# Fitting a nanobody to FtsJ

The nanobody studied here covers a patch of strand, loop and helix on the cell division protein FtsJ from Paenibacillaceae. This surface mixes nonpolar side chains with charged ones.

Target sequence: MTNTENKPKIHLYMDDWRPCPEGFALARTGEECLTLLRDCEVGILSLDHEMGPDEPSGSEVAARIVANGTFPKEIYLHTSSEYGRRSMYEILYAGKPEHVILHRDSMPEDVRRRAAAEQSQS

Starting nanobody: QVQLVESGGGSVQAGGSLRLSCAASGTTPSLLSMGWFRQAPGKEREGVAALSTYNGKTYYADSVKGRFTVSLDNAKNTVYLQMNSLKPEDTALYYCAAAPFLLRSWNDPDEYDYWGQGTQVTVSA

Modelled complex:
Amino acid sequence: MTNTENKPKIHLYMDDWRPCPEGFALARTGEECLTLLRDCEVGILSLDHEMGPDEPSGSEVAARIVANGTFPKEIYLHTSSEYGRRSMYEILYAGKPEHVILHRDSMPEDVRRRAAAEQSQS
Amino acid sequence: QVQLVESGGGSVQAGGSLRLSCAASGTTPSLLSMGWFRQAPGKEREGVAALSTYNGKTYYADSVKGRFTVSLDNAKNTVYLQMNSLKPEDTALYYCAAAPFLLRSWNDPDEYDYWGQGTQVTVSA
């Protein structure tokens, strides 16, 4: 009845092959990522660029985040592609609200540990 | 380290009710999908019910629709299975399962990453 007002609060990791970090939900495709951004309160989002042939890339997901206005609170980019990193960063930077924190790099280990600890405290 | 712990199993006469609980504890990923499976002796594990935590959508096997209800208590990180109008064919070991991602098939056990040890439900004629 009021389920939508109590959206789950999650951290989200978008990747098609890497293991999901502890404390994170996993989006294995761009469409899963966009669905979860729409339907959940997302704290940390970590994006990969390369999502497989026929799947939206991280840059396409970034463009959709901007178009939909469905931002998490904080964004990291964990791609090995320098082109993909730059592309995602430029799209998100140009389109993000002021309060959304955007990082150029992947999550540092202390951030991963804090996210894991945060989610286990319920 | 994720732990799923089932409770609430037991013996009951046909027509009775039981409520199973599955509590997620320890350091847990965000569990987007949770479900219940069962396995009777000599049979394959089968999906009973599942729930998507992010939108509250529920799924049920045809054999339990109208009798079983799956629900989530977010505050306790606990999923319940309310089992009413129990039948002898519901006798099985019941397992809780969970995944940190959206499922393509709610009733495919290979889709779930985390499993409990099971709780026995026995329904006498």
């Amino acid at each position: 009845m009021t389920n939508t007002e109590n959206k789950p609060k999650i951290h989200l990791y978008m990747d098609d092959w890497r293991p999901c970090p502890e404390g994170f939900a996993l989006a294995r495709t761009g469409e899963e990522c966009l669905t979860l951004l729409r339907d959940c309160e997302v704290g940390i989002l970590s994006l990969d660029h390369e999502m497989g042939p026929d799947e939206p890339s991280g840059s396409e997901v970034a463009a959709r985040i901007v178009a939909n206005g469905t931002f998490p609170k904080e964004i990291y980019l964990h791609t090995s592609s320098e082109y993909g990193r730059r592309s995602m960063y430029e799209i998100l930077y140009a389109g993000k609200p002021e309060h959304v924190i955007l990082h150029r790099d992947s999550m540092p280990e202390d951030v991963r540990r804090r996210a894991a600890a945060e989610q286990s405290q319920s | 380290q994720v732990q799923l712990v089932e409770s609430g199993g037991g013996s009951v006469q046909a027509g009775g009710s039981l409520r199973l609980s599955c509590a997620a504890s320890g350091t847990t990923p965000s569990l987007l999908s949770m479900g219940w499976f069962r396995q009777a002796p000599g049979k394959e594990r089968e999906g009973v019910a599942a729930l998507s935590t992010y939108n509250g959508k529920t799924y049920y096997a045809d054999s339990v629709k109208g009798r079983f209800t799956v629900s989530l208590d977010n505050a306790k990180n606990t999923v319940y299975l309310q089992m009413n109008s129990l039948k002898p064919e519901d006798t099985a070991l019941y397992y809780c399962a969970a995944a940190p991602f959206l499922l393509r098939s709610w009733n495919d056990p290979d889709e779930y990453d985390y499993w409990g040890q099971g709780t026995q439900v026995t329904v006498s004629a």

Numbering is sequential along each chain, not by an antibody scheme. Target residues are marked as such, and all others belong to the binder. At the start, the binder's CDR1 loop lies against target A25, CDR2 meets target T35, D39 and C40, and CDR3 covers target L26, R28, E32 and L36. All structures and changes in binding described here are computed, not measured.

Each variant is compared with its parent, the best design so far, and takes over as parent only by outranking it.

## CDR3 and CDR1 along the target strand

Problem: What does F to L at position 101 do?

Solution: The variant ranks lower. F101 rests against target L26 and R28, whereas the leucine variant cannot be placed reliably. A flat ring may fit beside the arginine better than a branched aliphatic group does.

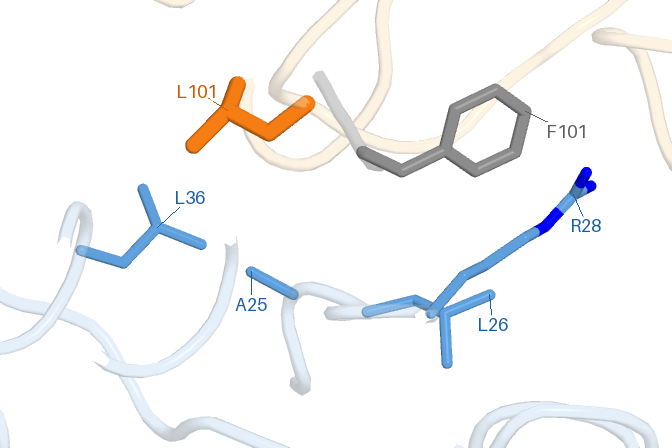
F to L at position 101, with the old side chain gray, the new one orange, and target A25, L26, R28 and L36 blue. Each close-up shows one of several predicted models, with close polar atoms joined by dashes; the text goes by what most predictions agree on, which may be fewer bonds.

Problem: How does F to N at position 101 compare?

Solution: Its rank is about the same. N101 still touches target L26, and P100 now packs there too. Target R28 loses its contact with position 101 and its hydrogen bond to the L102 backbone, but is also no longer near the like-charged R104. These effects may cancel.

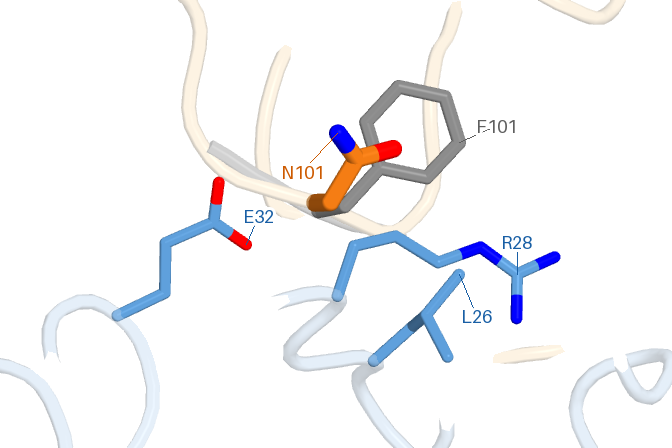
F to N at position 101, beside target L26, R28 and E32.

Problem: What follows from S to N at position 30, in CDR1?

Solution: Predicted binding is essentially unchanged. Serine touches target A25, and the longer asparagine also reaches target G23 and F24, to no evident benefit.

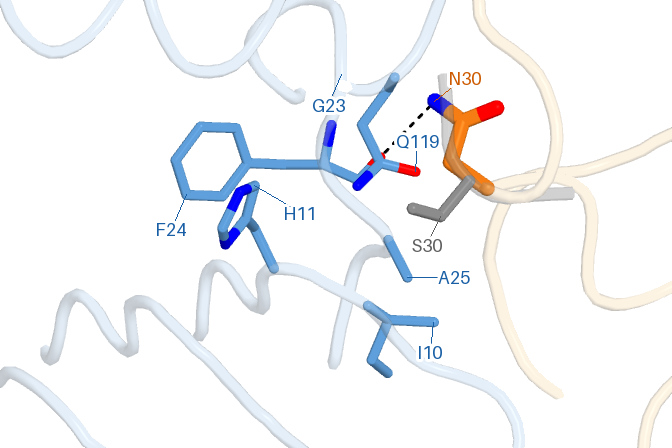
S to N at position 30, near target G23, F24 and A25.

Problem: One variant combines T to V at position 53, F to Y at position 101 and L to H at position 102. How does it fare?

Solution: It is strongly disfavored by the calculation. T53, in CDR2, has no lasting target contact, while F101 lies on target L26 and R28 and L102 on target E32 and L36. The variant has no dependable pose. Polar histidine may suit the leucine's site poorly, but the three effects cannot be separated.

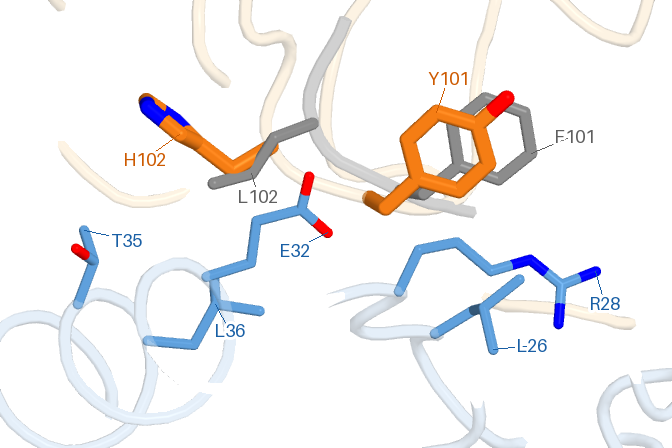
L to H at position 102 and F to Y at position 101, with target L26, R28, E32 and L36.

Problem: What is the effect of S to A at position 30?

Solution: The variant is about level with the parent by the score. Contact moves from target A25 to target F24, and the serine hydroxyl appears dispensable.

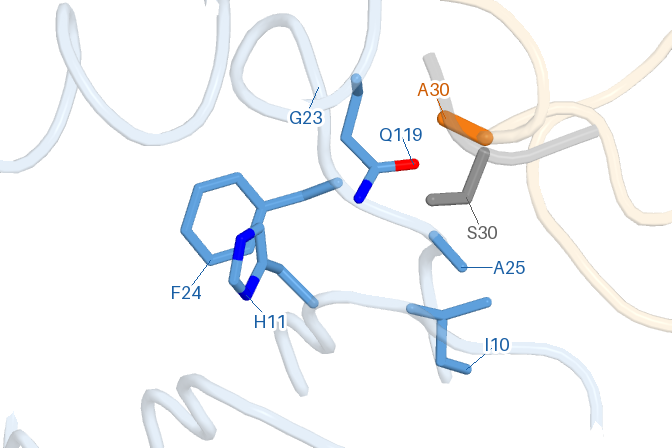
S to A at position 30, near target G23, F24 and A25.

## CDR2 and CDR3 around the target helix

Problem: How do Y to M at position 54 and P to T at position 100 perform together?

Solution: They are predicted to destabilize the complex greatly. In the parent, Y54 spans target T35, D39 and C40, and P100 shares a backbone hydrogen bond with target L26. The variant's placement is uncertain, perhaps through loss of the broad ring, of proline's rigidity, or of both.

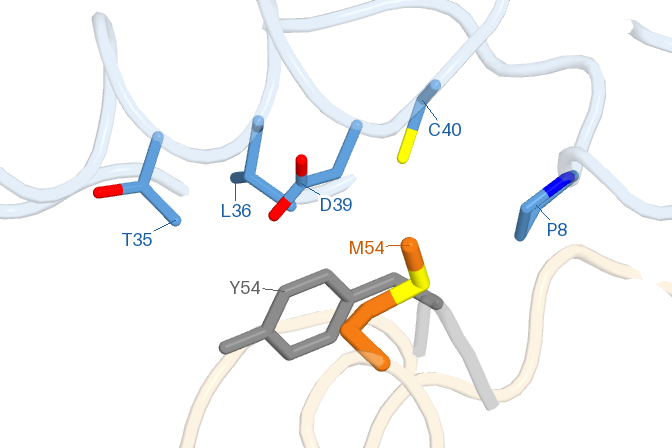
Y to M at position 54, facing target T35, L36, D39 and C40.

Problem: Position 101 adjoins target R28. What does F to E at position 101 do?

Solution: It ranks far lower. The ring's packing on target L26 and R28 gives way to no trustworthy pose, although a salt bridge might seem possible. Since neutral asparagine is tolerated, the cost may lie in partly burying a charge beside target L26.

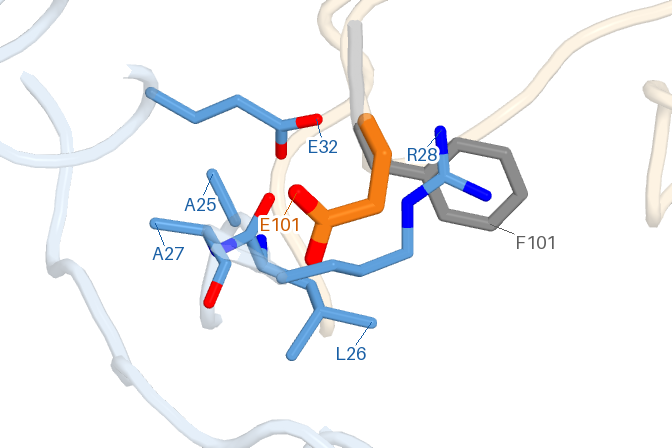
F to E at position 101, with target L26, R28 and E32.

Problem: What about L to Y at position 102?

Solution: This replacement is predicted to impair binding severely. L102 fits against target E32 and L36 while its backbone hydrogen-bonds to target R28. With tyrosine no clear arrangement emerges, suggesting that the site cannot accommodate a long, rigid ring.

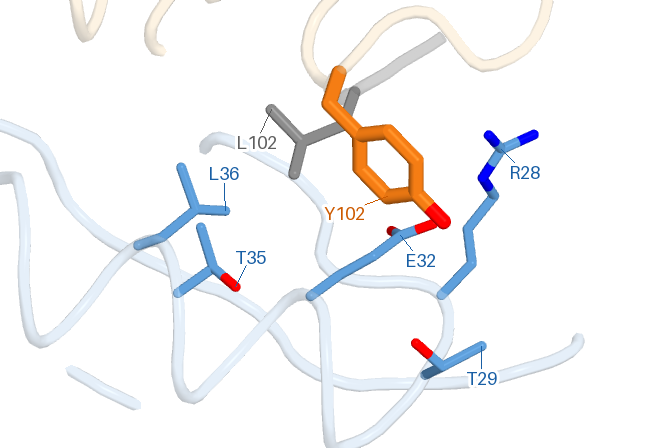
L to Y at position 102, among target R28, E32, T35 and L36.

## The target loop and its surroundings

Problem: How does T to V at position 28, in CDR1, fare?

Solution: It ranks higher and becomes the parent. T28 only grazes target E22, G23, Q119 and S120, and V28 grazes just target Q119. New contacts arise elsewhere: S25 packs against target S122, while the G26 backbone and N77 hydrogen-bond to target Q121. Exchanging a hydroxyl for a methyl may act indirectly, by changing how the loop sits.

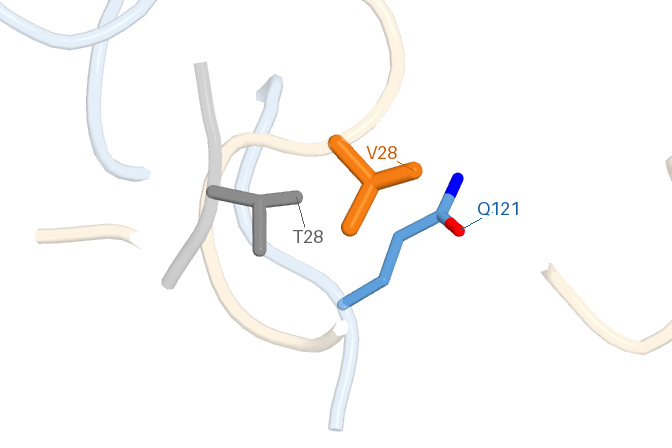
T to V at position 28, with target Q121.

Problem: What results from S to T at position 30, L to F at position 103 and E to Q at position 111?

Solution: The variant is favored by the calculation, and all three replacements carry forward. S30 packs against target F24 and A25. In a shifted pose, T30 keeps target A25 and hydrogen-bonds to the backbones of target G23 and F24. V28 gains a backbone bond to target G23, and P29 and P100 settle against target C20, while several contacts near the target's C-terminus disappear.

Neither residue at position 103 makes steady contact. Q111 merely brushes target R28, where E111 has no regular partner. The new backbone pairing plausibly explains the gain, but no single replacement can claim it.

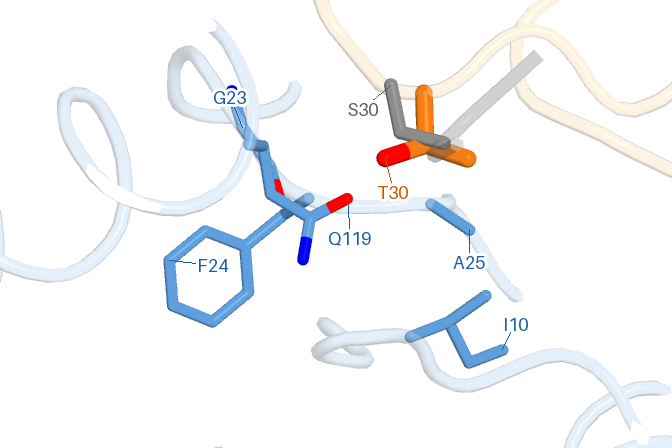
S to T at position 30, alongside target G23, F24 and A25.

Problem: Where does a variant with P to Y at position 29, T to L at position 30 and P to F at position 100 rank?

Solution: It is far inferior by the score. Both prolines that touch target C20 are gone, as is the threonine bonded to target G23 and F24, and no reliable pose remains. Three bulkier residues may crowd this close backbone approach.

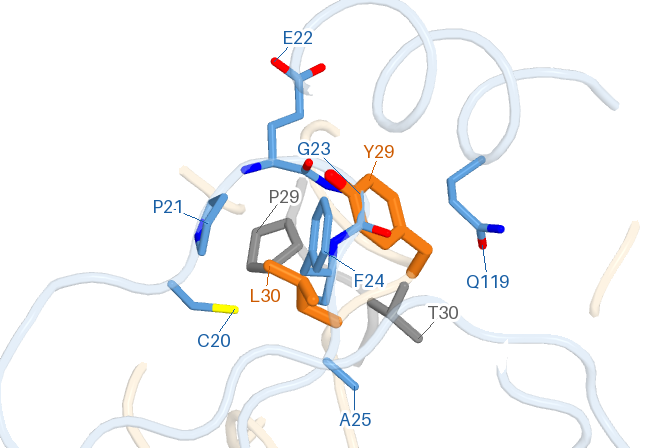
T to L at position 30 and P to Y at position 29, near target C20, G23, F24 and A25.

Problem: What happens on restoring two starting residues, with V to T at position 28 and T to S at position 30?

Solution: The pair is predicted to impair binding. The hydrogen bonds to target G23 and F24 vanish, S30 merely packs against target F24, and P29 leaves target C20. F103 and Q111 are still present, so they appear insufficient to hold this arrangement.

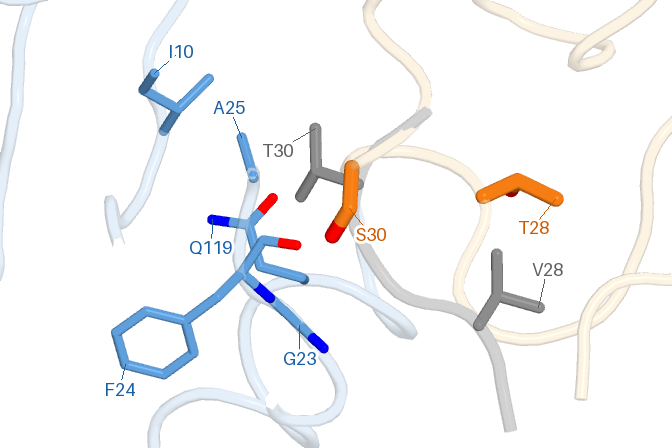
T to S at position 30 and V to T at position 28, with target G23, F24 and A25.

## The binder's loops across the site

Problem: Consider P to I at position 29, F to N at position 101 and L to K at position 102. What is the outcome?

Solution: The variant ranks much lower. The parent's residues touch target C20, L26, R28 and L36, but their replacements cannot be positioned with confidence. N101 alone is tolerated in the starting design, so suspicion falls on the lost proline or on lysine's charge near target R28 and L36, though neither is isolated.

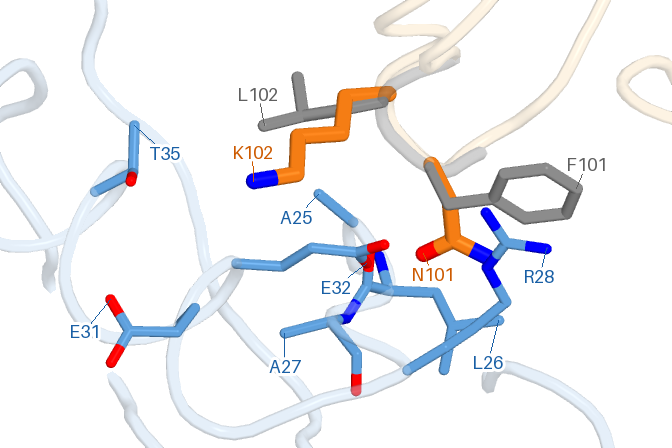
F to N at position 101 and L to K at position 102, near target L26, R28 and E32.

Problem: How do V to I at position 28 and F to Y at position 101 fare together?

Solution: They are predicted to stabilize the complex, and both enter the parent. I28 keeps the backbone bond to target G23, and Y101 keeps a ring against target L26 and R28. These unchanged contacts explain neither the gain nor which replacement supplies it.

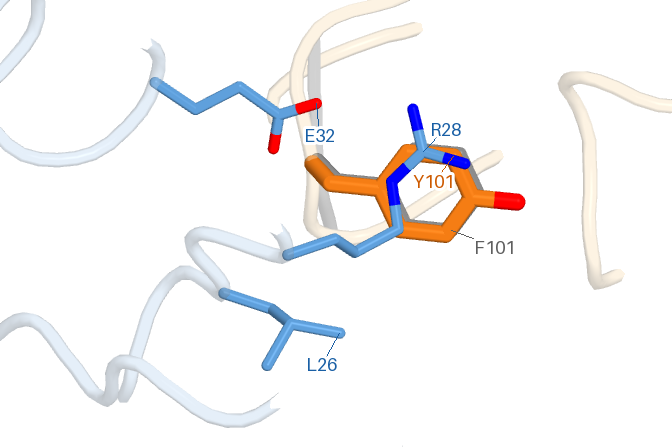
F to Y at position 101, beside target L26, R28 and E32.

Problem: What does I to L at position 28 do?

Solution: The variant is superior by the score and becomes the parent. Its backbone bond from position 28 to target G23 persists, while T30 loses its own bond to target G23 and its packing against target F24. The contacts do not account for the gain, though moving the side-chain branch away from the backbone may ease the loop's geometry.

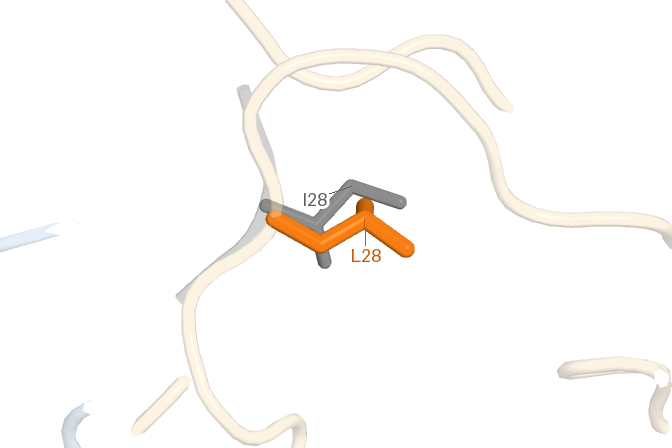
I to L at position 28, with no target residue close enough to be drawn.

Problem: What comes of L to P at position 28, P to L at position 29 and Y to A at position 54?

Solution: The calculation heavily disfavors this variant, and its pose is unresolved. Proline lacks an amide hydrogen and could disrupt pairing with target G23. The variant also gives up the proline on target C20 and the ring covering target L36, D39 and C40. Any of these could contribute.

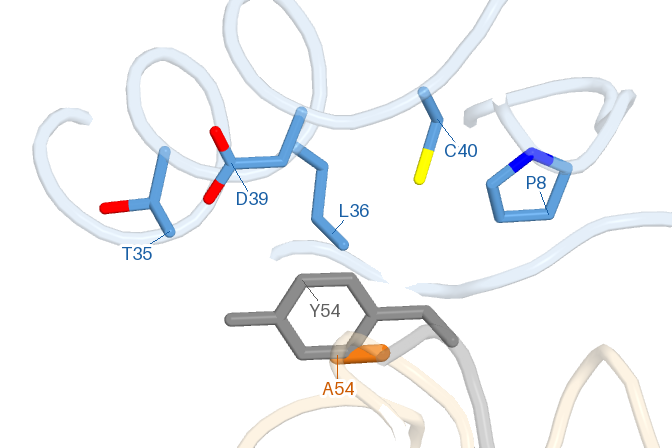
Y to A at position 54, facing target L36, D39 and C40.

## The whole interface

The best design ranks far higher than the start and differs from it by L28, T30, Y101, F103 and Q111. Its interface is predicted with confidence.

Final nanobody: QVQLVESGGGSVQAGGSLRLSCAASGTLPTLLSMGWFRQAPGKEREGVAALSTYNGKTYYADSVKGRFTVSLDNAKNTVYLQMNSLKPEDTALYYCAAAPYLFRSWNDPDQYDYWGQGTQVTVSA

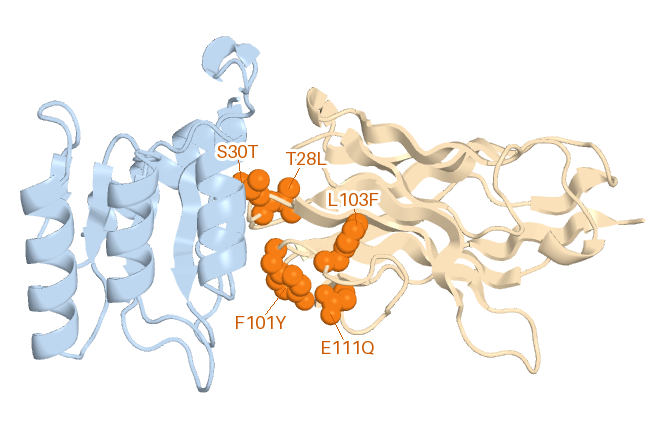
The final complex, with the target pale blue, the binder pale orange and the side chains that differ from the start as orange spheres.

The predictions favor a CDR1 whose backbone pairs with target G23 and F24. Position 28 does best with an aliphatic residue, leucine above the others tried, and a compact threonine at position 30 fits beside target A25. L32 bridges target A25 and L36, while Y54 lays a broad ring over target L36, D39 and C40.

In CDR3, the predictions favor keeping P100 against target C20 and L26, an aromatic ring at position 101 over target L26 and R28 (although asparagine is tolerated), and leucine at position 102 against the target helix. They argue against leucine or glutamate at position 101 and tyrosine at position 102. Replacing P29, Y54 or P100 also looks risky, though that evidence comes only from combined replacements.